Researcher: The target is 5-hydroxyisourate hydrolase, with this sequence: MSQITSHVLDLSVGRPAAGVPLSLFKLDEIDQSKVTETIGRGVTNEDGRATDLVETNIVLKKGSYKLHFNLSSYFKGRGIKIFFPSADIIFVIEGTGEHYHIPLLLSPFGYSTYRGS

The starting minibinder is: SRALRMMLRLLQRAARALGRNRPARARRLAERLRAYAPPDSDFGQLIAHLLQNLDIHDAARGTEFYAYELRITHGHPLVMIYEVRRAMRAEQ

Here is the predicted structure of the unmutated complex.
């Protein structure tokens, strides 16, 4: 299992959001607007889950990371007007090899996140 | 588990209440979900967000956004039903 996982739930249709592209980045600790490394990429499966963002043999170092969700790609062709073309969630990893789960509760004009299990 | 079965029943009733434009009933049903999941669990967090969305929906009463907020709020228990059923299958 990837050390970082995500789960996208589309509240506008009451279903998991399949086909959401995600990217995981390591950020510079002095200037968090700067990406220092692309850690991995994924797309949510039919259950709305991204479970392969990080190779299983990699333990991420302590620091700040960004999970990027391509929402405009997901809503393309669905006929839904959106306000947020993407969502960027910045979080901290302690570097102990523990698992982090970052869900996204998605609607066309809002989103919420929390640290899951 | 018994907790998952109880959550499923309450979520189905809450979703039906929202589908019939009975958000006050849905709110009362959703409050009962707290008994079945620790607040810091995945389901506990989803319950908290559902209750928050129900409050946002209630605050939109009488505005042009009411129908939109009701639809978004209705989607929340539907998604939770999906997740509870998935969790129940994983127990097998």

Modeller: All structures and binding outcomes here are computed predictions, not measurements.

Researcher: What would you expect binder Arg71 to Tyr to do to binding?

Modeller: Probably weaken it greatly. Arg71, in helix 4, only grazes target Leu11 and Ser12, yet with tyrosine the binder cannot be placed reliably. Such light contacts don't explain the loss.

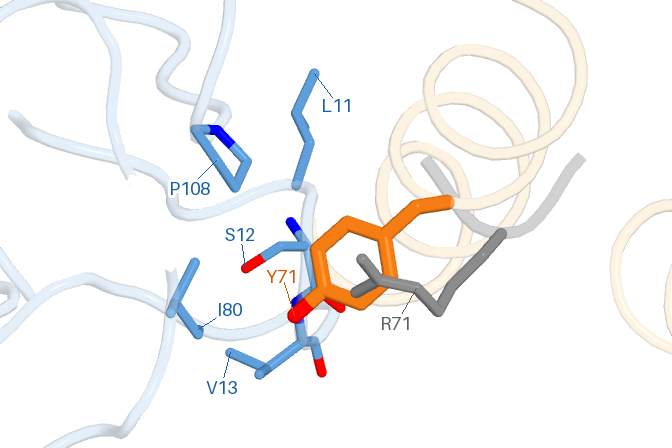
Arg71 to Tyr, overlaid on the earlier pose near target Leu11, Ser12 and Pro108, with the old side chain gray, the new one orange and target residues blue. In every panel, a dashed line is a polar contact in that particular model; the description keeps to bonds found in a majority of the models.

Researcher: Would Arg86 to Phe make binding worse or better?

Modeller: Far worse, in the prediction. Arg86, in helix 4, forms a salt bridge with target Asp47 and lies against target Arg49 despite their like charges. Phenylalanine cannot form that bridge, which may be why no dependable binding arrangement emerges.

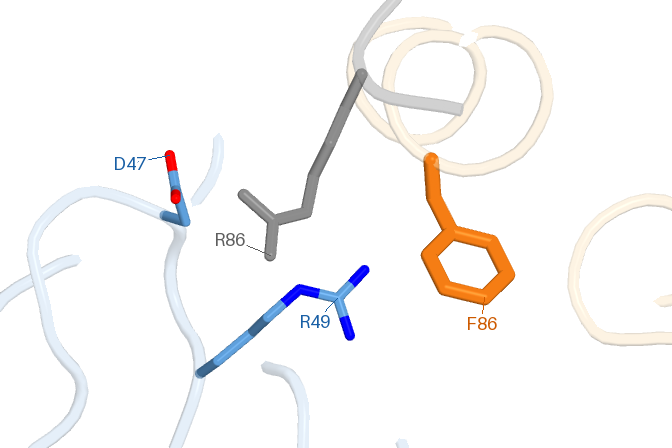
Arg86 to Phe, overlaid on the earlier pose beside target Asp47 and Arg49.

Researcher: His57 to Leu: good idea or bad idea for binding?

Modeller: Good idea; predicted affinity rises sharply, and this becomes the baseline. Neither residue at this helix 3 position steadily touches the target. Elsewhere, binder Leu46 gains packing against target Tyr114, and binder Tyr82 against target Asp47. Leucine may help indirectly by settling the binder's helices.

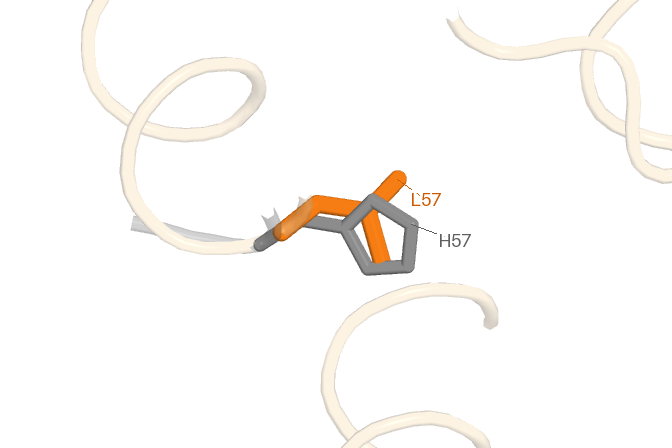
His57 to Leu, with no target residue close enough to draw.

Researcher: Any binding benefit from Leu78 to Ile?

Modeller: None; it's a large predicted liability. Both side chains rest on target Gly14 from helix 4, though binder Leu46 loses contact with target Tyr114. Glycine offers only backbone to lie against, so isoleucine's different branching may spoil a close fit.

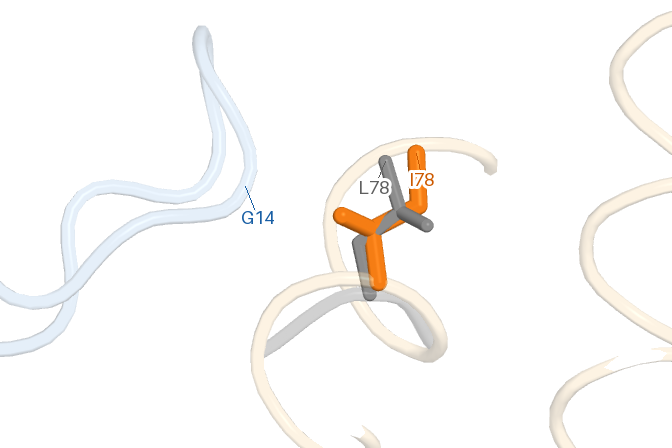
Leu78 to Ile beside target Gly14.

Researcher: The Arg86 to Lys variant and the baseline bind about equally. True or false?

Modeller: False; the variant is predicted to bind worse. Lysine keeps the salt bridge to target Asp47 and stays near the positive charge of target Arg49, but no longer packs against that arginine. Binder Leu46, Tyr82 and Glu83 also lose contacts. Charge alone seems insufficient, and arginine's broad, flat tip may matter.

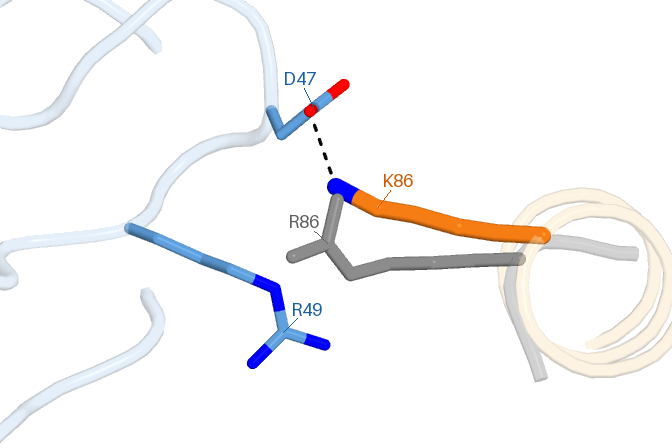
Arg86 to Lys beside target Asp47 and Arg49.

Researcher: Does the Leu78 to Phe variant hold the target more tightly?

Modeller: Seemingly not; its modelled grip loosens greatly. The ring still meets target Gly14, but binder Asp42 loses target Gly116, and binder Glu83 loses target Leu9. The extra bulk may nudge the binder out of position.

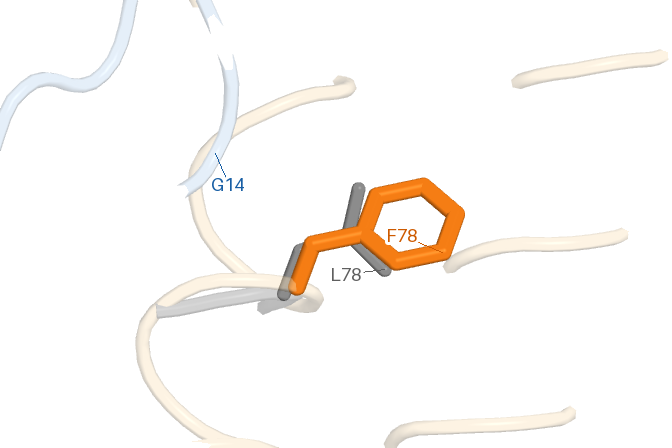
Leu78 to Phe beside target Gly14.

Researcher: What would you expect from Ile72 to His, if anything?

Modeller: I would expect much weaker binding. Ile72, in helix 4, nestles against target Leu11, Ser12 and Ser107, whereas the histidine variant has no trustworthy placement. A polar ring probably suits the surface around that leucine poorly.

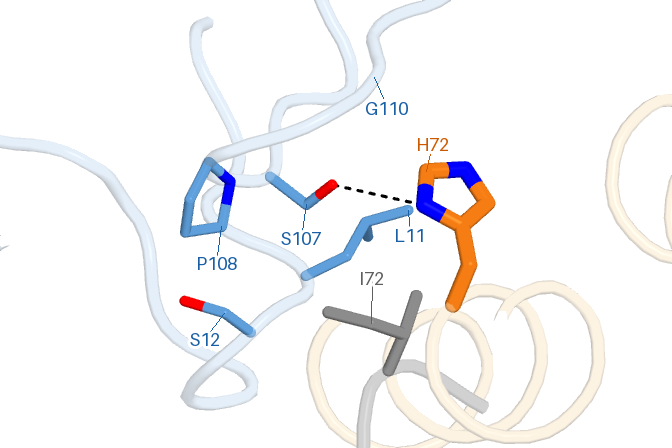
Ile72 to His among target Leu11, Ser12 and Ser107.

Researcher: Hypothetically, would Arg71 to Leu make binding worse or better?

Modeller: Much worse, as computed. In the current baseline, Arg71 hydrogen-bonds to the backbone of target Ser12. Leucine's side chain cannot, and only brushes target Leu11 and Ser12, while binder Asp42, Leu46 and Tyr82 lose packing. Together with the tyrosine round, this suggests a need for a long, flexible hydrogen-bond donor.

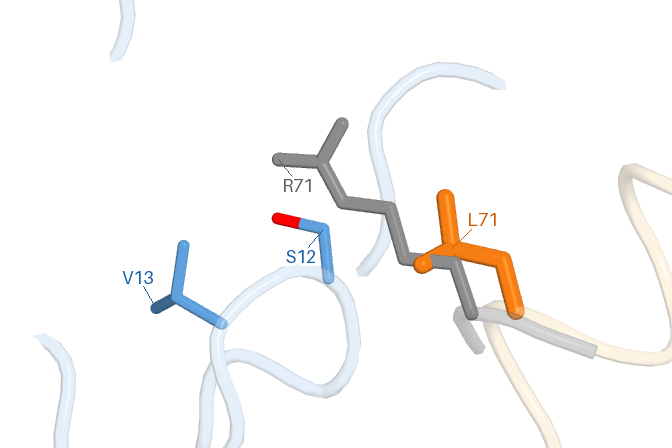
Arg71 to Leu near target Ser12 and Val13.

Researcher: Tyr68 to Arg together with Tyr82 to Arg: good idea or bad?

Modeller: Bad idea; predicted binding drops steeply. Both sit in helix 4. Position 68 still touches target Phe109, and position 82 keeps target Pro16 but loses its packing and hydrogen bond with target Asp47. Binder Leu46 and Glu83 shed contacts too. The Asp47 loss may contribute, but neither mutation can be blamed alone.

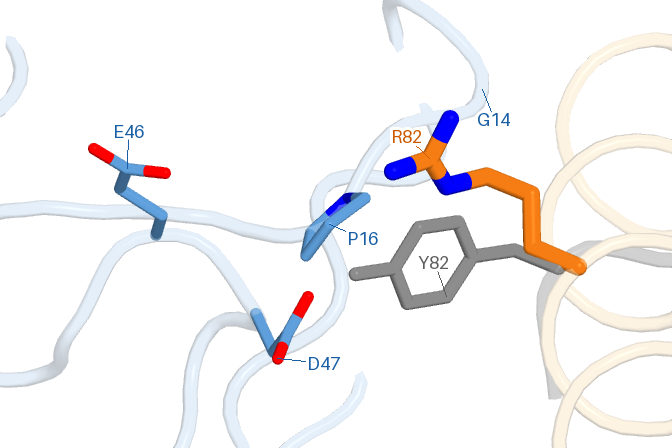
Tyr82 to Arg near target Pro16, Glu46 and Asp47.

Researcher: Any benefit from Asp42 to Met?

Modeller: None; the predicted cost is large. Asp42, in helix 3, sits against target Gly116 and Ser117 and hydrogen-bonds to the latter, including its backbone. Methionine merely skims target Tyr114 and Ser117, and binder Leu46 and Glu83 lose contacts. A greasy side chain apparently cannot hold this polar end of the target chain.

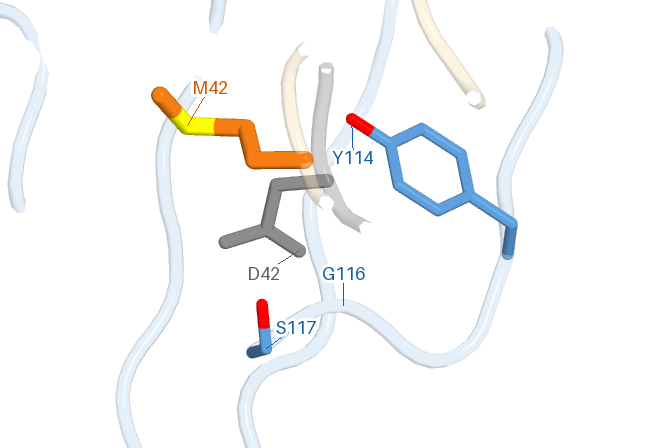
Asp42 to Met near target Tyr114, Gly116 and Ser117.

Researcher: Leu78 to Glu leaves binding about equal to the baseline. True or false?

Modeller: False; computed binding is far worse. Where leucine covers target Gly14, glutamate leaves the binder's position uncertain. Burying a charge against bare backbone is probably costly. All the replacements here point to a need for both leucine's shape and its nonpolar character.

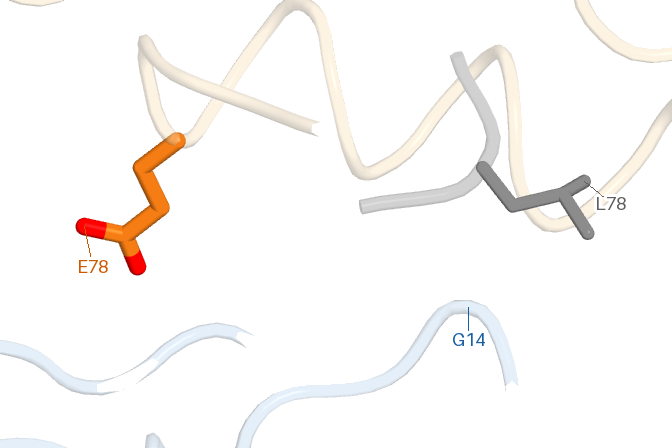
Leu78 to Glu, overlaid on the earlier pose beside target Gly14.

Researcher: Does the Leu46 to Met variant hold on more tightly?

Modeller: Seemingly not; its predicted grip loosens. Leu46, in helix 3, presses against target Leu105 and Tyr114, while methionine hardly reaches target Leu9 and Tyr114. Binder Asp42 also loses a hydrogen bond, and binder Tyr82 some packing. Branched leucine may fill this hydrophobic patch better than flexible methionine.

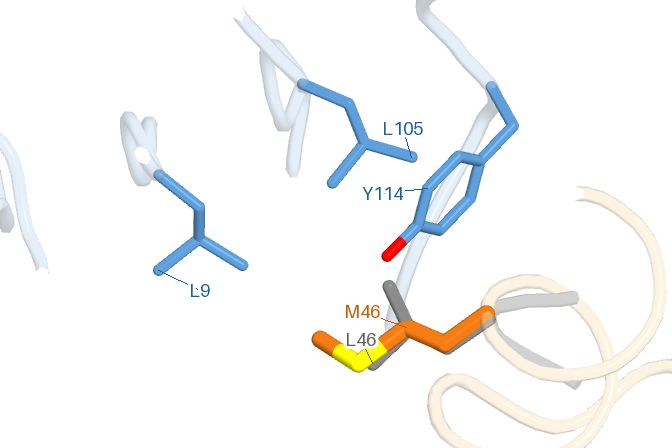
Leu46 to Met among target Leu9, Leu105 and Tyr114.

Researcher: What would you expect Tyr68 to Pro to do to binding strength?

Modeller: The prediction is a large drop. Tyr68 leans on target Phe109, and with proline no convincing complex appears. Proline removes the aromatic ring and can distort a helix, so either effect could be responsible.

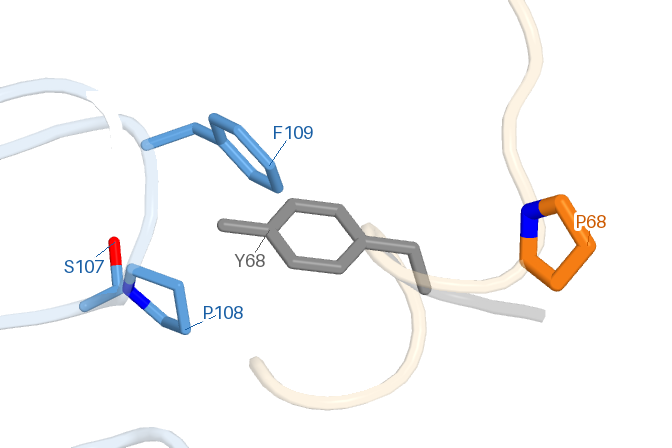
Tyr68 to Pro, overlaid on the earlier pose near target Ser107, Pro108 and Phe109.

Researcher: Would Gln45 to His make binding worse or better?

Modeller: Better, as modelled, so it joins Leu57 in the baseline. Both residues contact target Tyr114 from helix 3, and histidine's flat ring may fit the tyrosine more snugly. Binder Leu46 loses its own contact with Tyr114, so that contact appears dispensable.

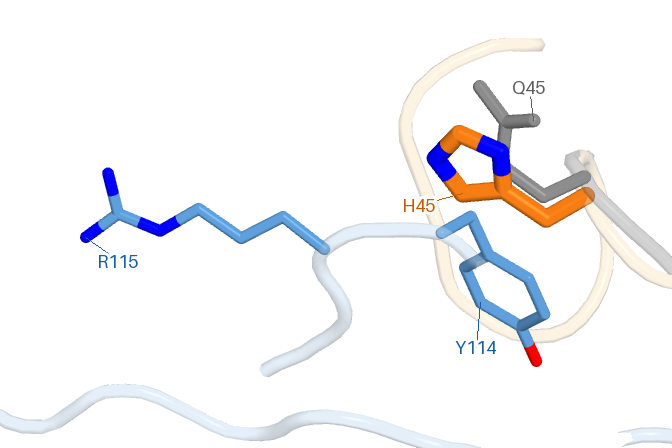
Gln45 to His beside target Tyr114 and Arg115.

Researcher: His49 to Arg plus Pro77 to Val: good idea or bad?

Modeller: Good idea; predicted affinity rises, and both enter the baseline. Binder His49, in helix 3, touches target Leu105 and Tyr114, while arginine keeps only Leu105. Binder Tyr68 also loses a hydrogen bond to target Ser107. Position 77 has no steady target contact either way, so the contacts don't explain the gain. Removing proline might steady helix 4, but the mutations' effects cannot be separated.

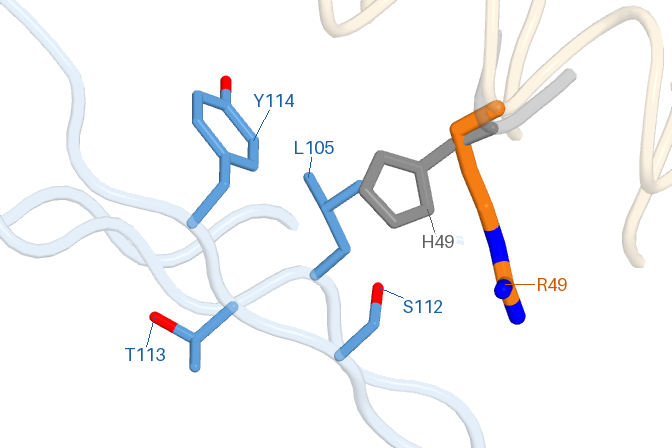
His49 to Arg near target Leu105, Ser112 and Tyr114.

Researcher: Any binding benefit from Arg9 to Pro?

Modeller: No predicted benefit, no harm, and the baseline keeps arginine. Neither residue at this helix 1 position makes lasting contact with the target, which may be why even proline is tolerated.

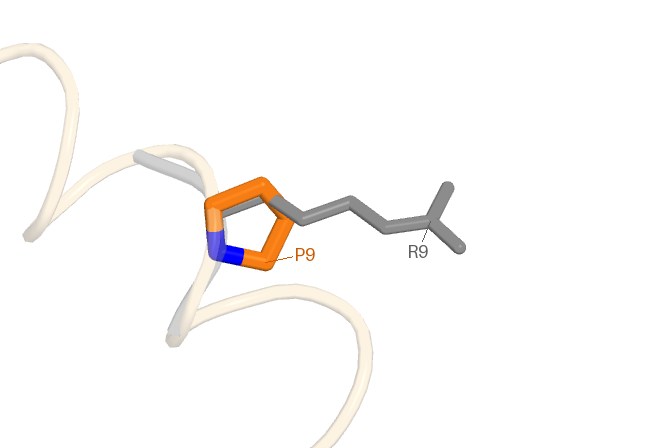
Arg9 to Pro, with no target residue close enough to draw.

Researcher: Which design comes out best overall?

Modeller: The one carrying His57 to Leu, Gln45 to His, His49 to Arg and Pro77 to Val. It is predicted to bind far better than the start, with a confidently modelled interface. Its sequence is: SRALRMMLRLLQRAARALGRNRPARARRLAERLRAYAPPDSDFGHLIARLLQNLDILDAARGTEFYAYELRITHGHVLVMIYEVRRAMRAEQ

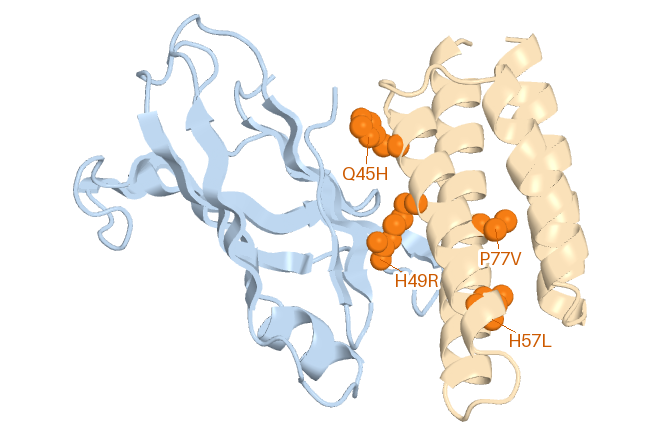
The final complex, with the target pale blue, the binder pale orange and side chains that differ from the start as orange spheres.

Researcher: What does this target want from a binder?

Modeller: The predictions favor a nonpolar middle on binder helix 4: Ile72 against target Leu11 and Ser12, Leu78 against target Gly14, and Val79, never varied, against target Leu9, Gly14 and Arg15. Around it, Tyr68 meets target Phe109, and Arg71 hydrogen-bonds to the backbone of target Ser12. Binder Tyr82 and Arg86 engage target Asp47, while binder Glu83, also never varied, pairs with target His7 and Arg49.

On helix 3, they favor Asp42 hydrogen-bonding to target Ser117, a histidine ring at 45 against target Tyr114, and leucine at 46 against target Leu105. They also favor binder Leu57, away from the interface, and binder Arg49 and Val77 as a pair.

They argue against reshaping or charging Leu78, putting histidine at 72, proline at 68 or methionine at 42 or 46, and exchanging Tyr68 and Tyr82 together for arginine. Arg71 and Arg86 look best kept, since even lysine at 86 preserves the salt bridge yet lowers predicted binding.